Design review of a minibinder against an Actinomycetota helix-turn-helix transcriptional regulator

The binder covered an exposed strand edge of this helix-turn-helix transcriptional regulator, a hydrophobic patch beside it, and a neighbouring helix rich in charged side chains. All structures and binding effects described here were predicted by computation, and none was measured.

Target sequence: MPTIPDYDAPEILVVSAREQLRAMADDVRSAIISLLRERAFSTQQLARELDMPKGTVGHHVKVLESAGLIHVVRTRQVRAITEKFYGRTAKLFLYEAEDPADARAIGATMLRRAAHESERSPEATGFGQSRASLSKDDAARFERRLKRLQEDFRAAETADGVPYALVTGMYVRPDA

Starting binder sequence: SGYFVLEQDGNIGWFPYDDPELLKSLYRWVASFAERVGADPELAKYALDLIQKHIEEAEEALQ

Folding the sequences together gives this model.
């Protein structure tokens, strides 16, 4: 059974504002978004999960909220204080990215998160890197094969399965 | 220029506007997601129509 978060959100949100893309291109904010996939968190709870000062996390929460990527989904009264719990504004974000630099920044953030996650894996990680000079046509064919592999991986999801992550990426190497 | 997609379960992908086969892969992803979660048909239609428009533009640019 797929994981259902403990709060309501619209299923799909199309986003095109550059501020929203830039809000995503940060290691801490990406980690916050990842934590919110399963349940809502308060700033204090996020700070504990991230092992970071509440003030620092509060700043990142404000940036995400101002960008419309998270919002308060419920509150709890704790004596004189209203504790706010945040959740994602959507279950799937579809971002229209016009500037390739923004896409590269998000991609780099994703790869750094994957590196940190794989270091915590309970099993050995079978990572590899290959370098080759390719024609444009061959590169396009490999990119399509990688996308199909990712698609097949997602389609193989099963409720009783072991939680794997599959990270792929092909890029033009900077000047050799 | 392209689409970046981030799904609740942590799935992430990048799809450039200039390759119609990659955009079709994105279309299948969003359509499959919408079916899986029982998405509001209007939200799903908006997203899929947008992707379809880019597919058509990419195919025209190859002619």
């Amino acid at each position: 059974m797929p994981t259902i978060p403990d709060y309501d959100a619209p299923e799909i949100l199309v986003v095109s504002a550059r501020e929203q893309l830039r809000a995503m291109a940060d290691d801490v904010r990406s980690a916050i978004i990842s934590l919110l996939r399963e349940r809502a968190f308060s700033t204090q709870q996020l700070a504990r999960e991230l092992d970071m000062p509440k003030g620092t996390v509060g700043h990142h929460v404000k940036v995400l909220e101002s960008a419309g990527l998270i919002h308060v989904v419920r509150t709890r009264q704790v004596r004189a204080i209203t504790e706010k719990f945040y959740g994602r504004t959507a279950k799937l974000f579809l971002y229209e990215a016009e500037d390739p630099a923004d896409a590269r920044a998000i991609g780099a953030t994703m790869l750094r998160r994957a590196a940190h996650e794989s270091e915590r894996s309970p099993e050995a990680t079978g990572f590899g890197q290959s370098r080759a000079s390719l024609s444009k046509d061959d590169a396009a064919r490999f990119e399509r094969r990688l996308k199909r592999l990712q698609e097949d991986f997602r389609a193989a999801e099963t409720a009783d399965g072991v939680p794997y992550a599959l990270v792929t990426g092909m890029y033009v190497r900077p000047d050799a | 220029s392209g689409y970046f997609v981030l799904e609740q379960d942590g799935n992430i992908g990048w799809f450039p506007y200039d390759d119609p086969e990659l955009l079709k892969s994105l279309y299948r992803w969003v359509a499959s997601f919408a079916e899986r979660v029982g998405a509001d048909p209007e939200l799903a239609k908006y997203a899929l129509d947008l992707i379809q428009k880019h597919i058509e533009e990419a195919e025209e640019a190859l002619q």

The 63-residue binder paired its first strand with the target's backbone between Lys91 and Ala97. Its helices covered target Ile12, Val14, Leu92 and Leu94, and its first helix and second strand met the charged face running from target Glu143 to Arg154. Each candidate carried substitutions in the binder and was compared with the baseline, the best design up to that point.

Candidate 1. No effect on affinity was expected from V5I. Binder Val5, in the first strand, rested against target Leu92, and isoleucine did the same. Both side chains are branched and suit a strand, and the extra carbon found no new partner. The starting design remained the baseline.

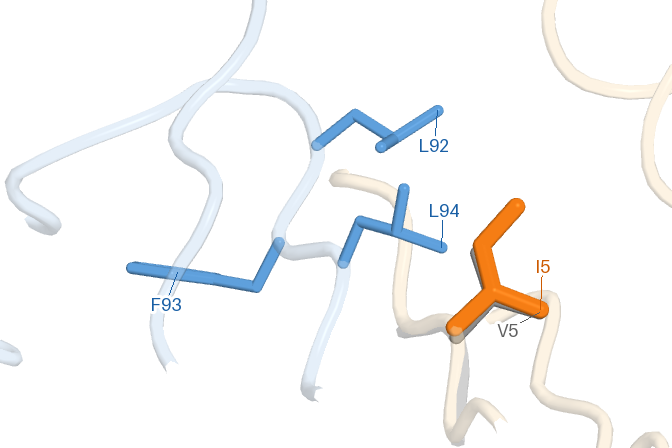
V5I is shown with the old side chain in gray, the new one in orange, and target Leu92, Phe93 and Leu94 in blue. These views use one predicted model apiece and draw its polar contacts as dashes; the description keeps to bonds found in a majority of the models.

Candidate 2. Modelled with the target, the F33D variant seemed a weaker binder and was dropped. From the binder's first helix, Phe33 had touched target Glu11, Ile12, Lys91 and Leu92, whereas aspartate reached only Leu92. Binder Gln8 and Glu21 also lost contacts. A short, charged side chain probably covered this patch poorly and may have been repelled by Glu11.

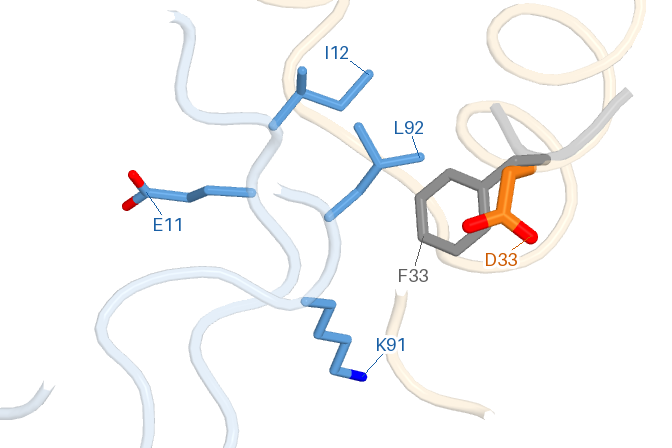
F33D is shown beside target Glu11, Ile12, Lys91 and Leu92.

Candidate 3. Carrying Q8E, the modelled complex appeared as stable as the baseline, which was retained. Binder Gln8, in the first strand, had hydrogen-bonded to the backbone of target Thr3 and leaned on Pro5. Glutamate gave up both contacts, kept the backbone pairing with target Lys91 and added a backbone hydrogen bond to Arg88, apparently an even exchange.

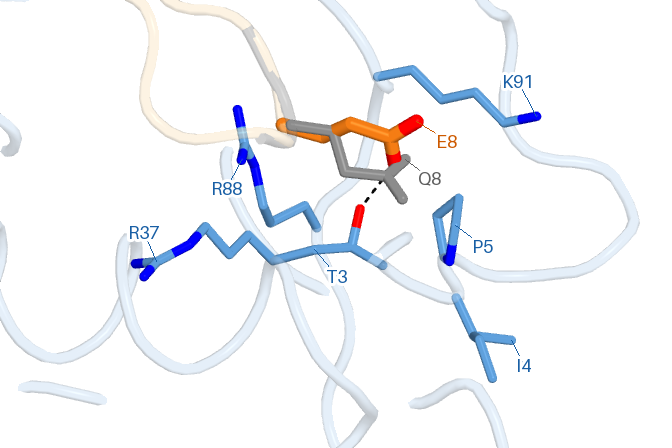
Q8E is shown among target Thr3, Pro5, Arg88 and Lys91.

Candidate 4. Introducing A39K was predicted to leave binding intact. This binder loop position stayed against target Glu11 and gained a backbone hydrogen bond to it. The lysine formed a salt bridge with target Asp8 but also approached Lys91, so attraction and repulsion may have cancelled. It was not carried forward.

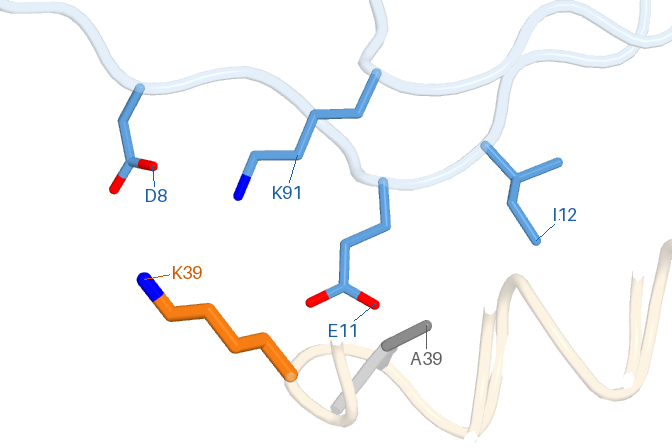
A39K is shown near target Asp8, Glu11, Ile12 and Lys91.

Candidate 5. With V37E introduced, computed affinity held steady and the baseline stood. In the binder's first helix, valine's contact with target Glu11 gave way to a salt bridge with Lys91. Surface ion pairs often yield little because water already stabilises both charges, which could explain the result.

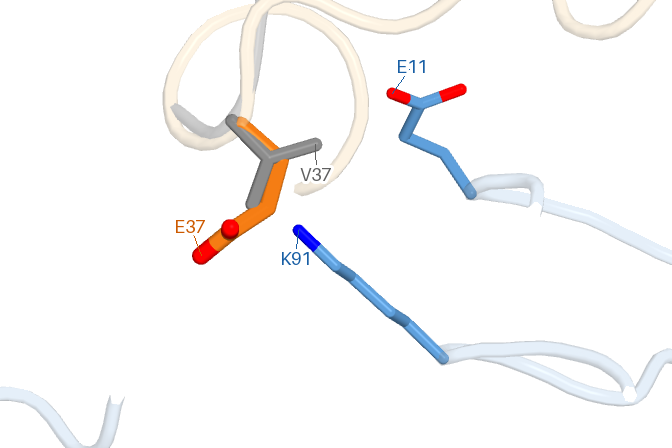
V37E is shown with target Glu11 and Lys91.

Candidate 6. What W29R did to predicted binding was reduce it, and the substitution was set aside. Binder Trp29, in the first helix, had lain against target Arg154. Arginine instead paired with target Glu151, while binder Arg28 lost its own bridge to that residue. Even a new bridge from binder Asp9 to Arg154 apparently could not make up for the broad aromatic surface.

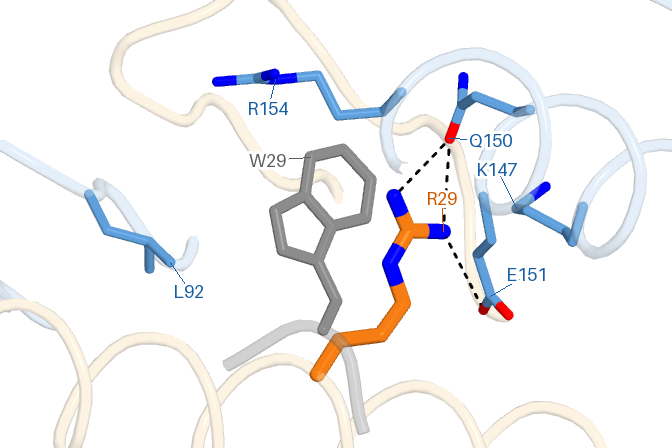
W29R is shown near target Lys147, Gln150, Glu151 and Arg154.

Candidate 7. The expected effect of N11D on affinity was negligible. In the binder's second strand, aspartate touched target Arg154 as asparagine had, without forming a salt bridge. Contacts were both gained and lost elsewhere, and the baseline was unchanged.

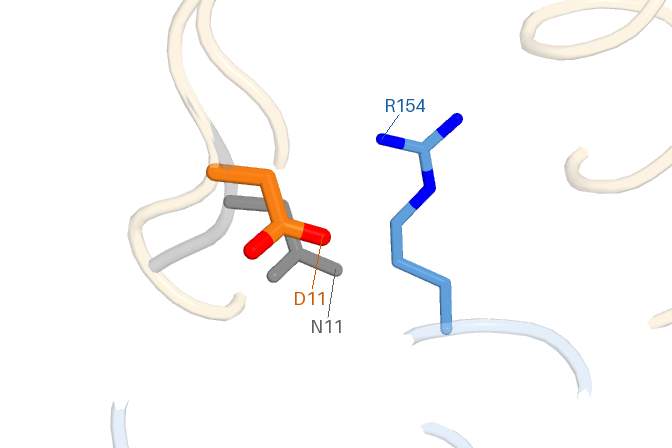
N11D is shown next to target Arg154.

Candidate 8. The L22Y variant seemed to bind more weakly in the model and was not kept. Binder Leu22, in the first helix, sat against target Glu143, Arg144 and Lys147. Tyrosine preserved these contacts and added a hydrogen bond to Glu143, so the contacts did not explain the decline.

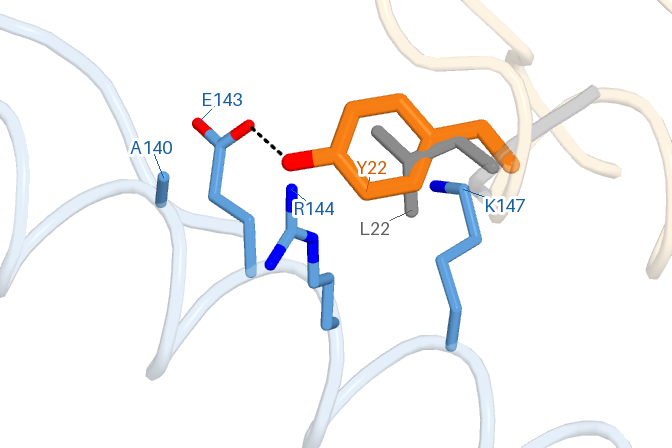
L22Y is shown beside target Ala140, Glu143, Arg144 and Lys147.

Candidate 9. Carrying W29K, the predicted complex appeared less stable than the baseline, so tryptophan stayed. Lysine replaced the ring's contact with target Arg154 by a nearby like charge, and binder Arg28 again lost its bridge to target Glu151, although binder Glu7 gained one to Arg154. Since arginine had also fared poorly here, loss of the ring was a plausible common cause.

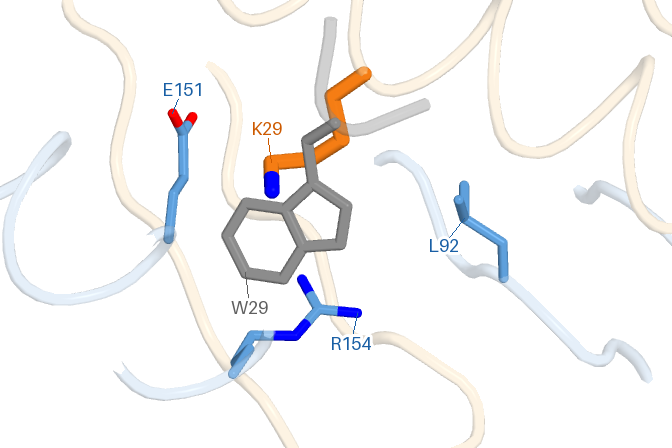
W29K is shown with target Leu92, Glu151 and Arg154.

Candidate 10. Introducing Y3H was predicted to raise binding greatly, and this became the baseline. Binder Tyr3, in the first strand, had lain over target Leu94 and Glu96. Histidine instead touched target Ala103 and took over the backbone pairing with Ala97 from binder Gly2. Likewise, binder Val5 replaced Phe4 as the backbone partner of target Tyr95, and Phe4 moved onto Leu94 and Glu96. The strand had thus slipped by one residue. Because side chains alternate between the faces of a strand, such a shift changes what each one meets, and the gain probably owed more to this new register than to histidine's own contact.

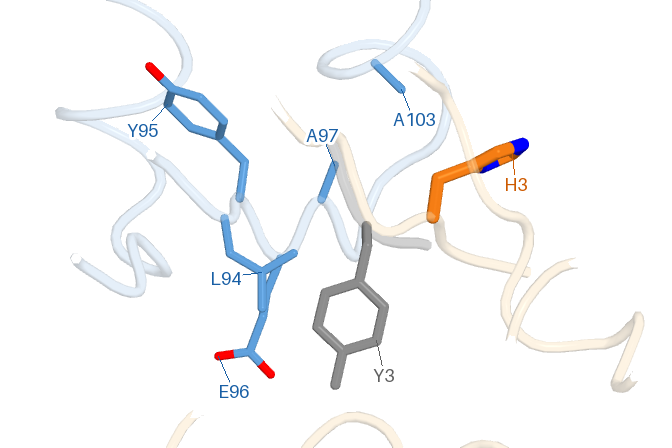
Y3H is shown alongside target Leu94, Tyr95, Glu96, Ala97 and Ala103.

Candidate 11. With L50R introduced, predicted affinity stayed level. Binder Leu50, in the second helix, had rested on target Glu96, and arginine turned that contact into a salt bridge. The ion pair seemed worth about as much as the packing it replaced, and leucine was retained.

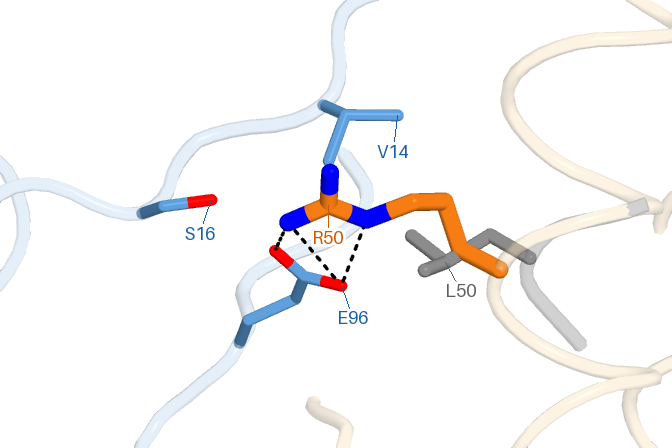
L50R is shown near target Val14, Ser16 and Glu96.

Candidate 12. What E21I did to computed binding was essentially nothing, and it was not adopted. In the binder's first helix, both glutamate and isoleucine lay against target Arg144. This suggested that the negative charge was dispensable at this position.

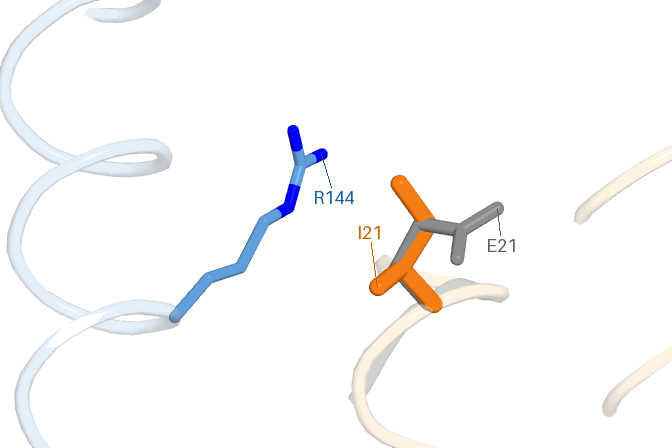
E21I is shown beside target Arg144.

Candidate 13. The predicted effect of F15Y/E21T on affinity was strongly detrimental, and the pair was discarded. Binder Tyr15, in the second strand, still met target Lys147, and Thr21 still met target Arg144, so local contacts did not account for the loss. Farther away, binder His3 left target Ala103 for Leu94 and returned the Ala97 pairing to binder Gly2. This partial retreat toward the starting register may have been responsible, but neither substitution could be singled out.

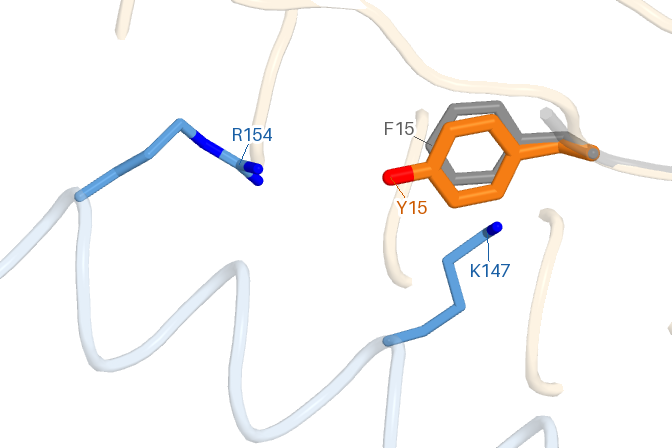
F15Y is shown with target Lys147 and Arg154.

Candidate 14. Modelled in the complex, the V5I/V37T variant seemed no different as a binder. Binder Ile5 kept valine's backbone pairing and packing with target Tyr95 and also reached Ala103 and Ile106. Binder Thr37 only grazed target Glu11, where valine had made fuller contact, and binder Leu6 lost touch with target Leu94. Gains and losses may have balanced, and the baseline stood.

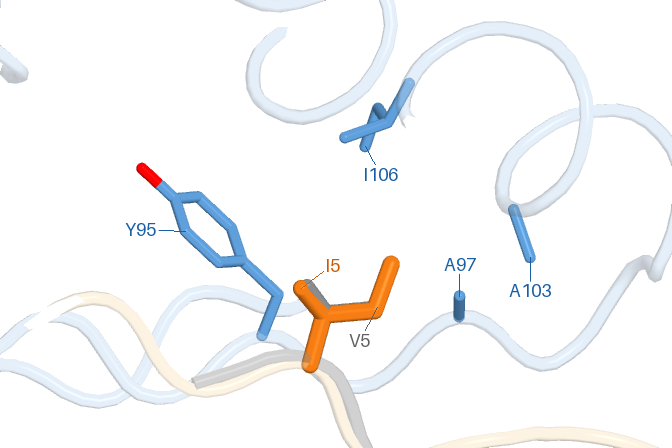
V5I is shown among target Tyr95, Ala97, Ala103 and Ile106.

Candidate 15. Carrying A39Y, the modelled complex appeared less stable than the baseline, so alanine stayed. Tyrosine kept the binder loop's contact with target Glu11 and extended it to Ile12. The contacts offered no clear reason for the decline, and length alone seemed an unlikely one, since lysine had been tolerated here on the earlier baseline.

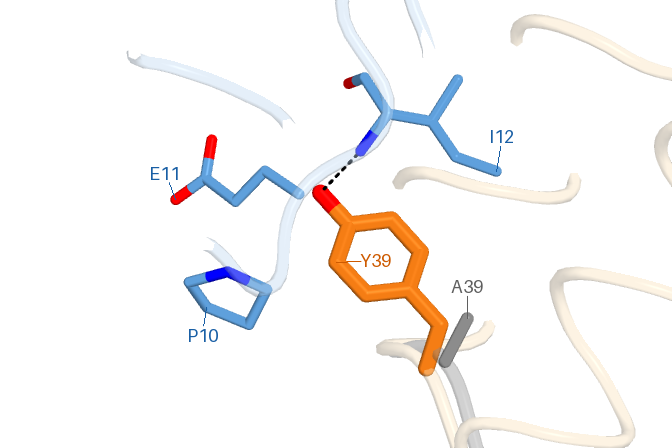
A39Y is shown next to target Pro10, Glu11 and Ile12.

Candidate 16. Introducing D9L/G10D was predicted to lower binding sharply, and the pair was rejected. In the loop between the binder's strands, Asp9 had touched target Pro2 and formed a salt bridge with Arg37, which binder Gly10 just brushed. The variant could not be placed reliably on the target, leaving its contacts unknown. Losing the bridge may have mattered, as may losing glycine, which adopts turn conformations that other residues find difficult.

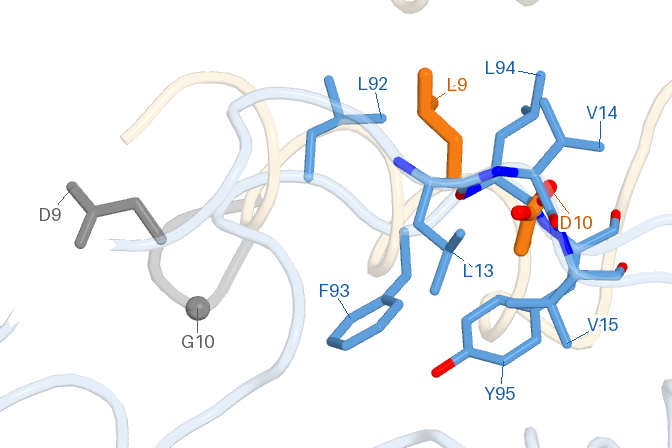
D9L/G10D is shown laid onto the earlier design's pose, with target Leu13 to Val15 and Leu92 to Tyr95.

Candidate 17. With I12E/F33Y introduced, predicted affinity rose, and both substitutions entered the baseline. In the binder's second strand, Glu12 kept isoleucine's contact with target Met110 and added a salt bridge to Arg113. Binder Tyr33 preserved the ring's packing against target Glu11, Ile12 and Leu92 and added a hydrogen bond to the Glu11 backbone. Each gained a polar interaction without giving up packing, a likely reason for the improvement, though neither was tried alone.

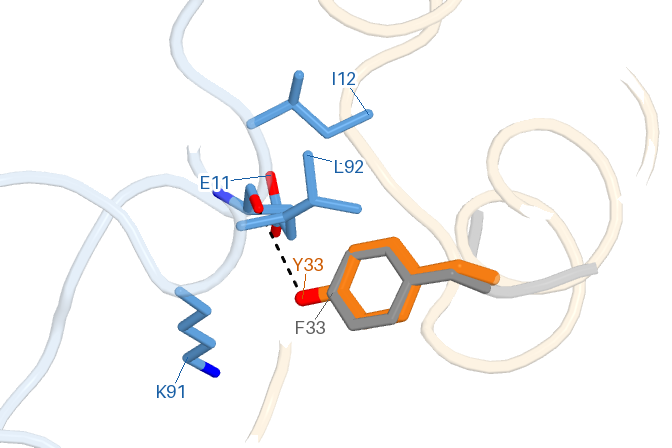
F33Y is shown beside target Glu11, Ile12, Lys91 and Leu92.

The best design carried Y3H/I12E/F33Y. It was predicted to bind far better than the starting design, and its interface was modelled with confidence.

Final binder sequence: SGHFVLEQDGNEGWFPYDDPELLKSLYRWVASYAERVGADPELAKYALDLIQKHIEEAEEALQ

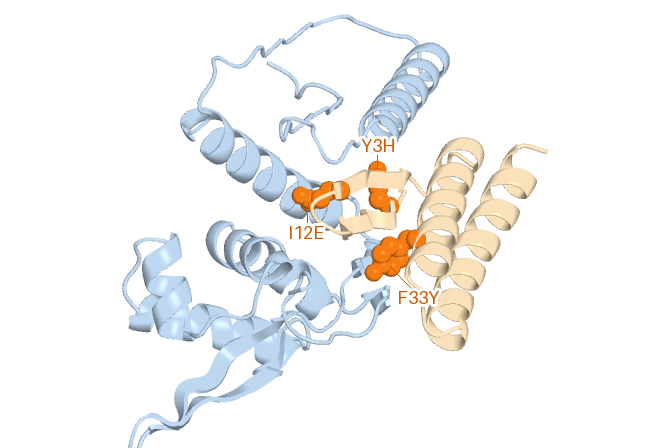
The final complex is shown with the target in pale blue, the binder in pale orange and the Y3H/I12E/F33Y side chains as orange spheres.

Above all, the predictions favored a binder strand paired with the target's edge in a particular register, with binder His3, Val5 and Glu7 bonded through their backbones to target Ala97, Tyr95 and Phe93, respectively. Hydrophobic side chains at binder positions 4, 6, 26 and 51 then gathered around target Leu94. Around this core, the models favored an aromatic ring at binder position 33, tryptophan at 29 against target Arg154, and leucine over tyrosine at 22. Binder Glu12 and Tyr33 were favored as a pair that added polar bonds while retaining packing.

Binder positions 8, 11, 21, 37 and 50 tolerated the single substitutions tried, and trading packing for a salt bridge brought no predicted gain. The predictions argued against replacing the rings at binder positions 29 and 33 with charged side chains, against tyrosine at 39, and most strongly against the combinations F15Y/E21T and D9L/G10D.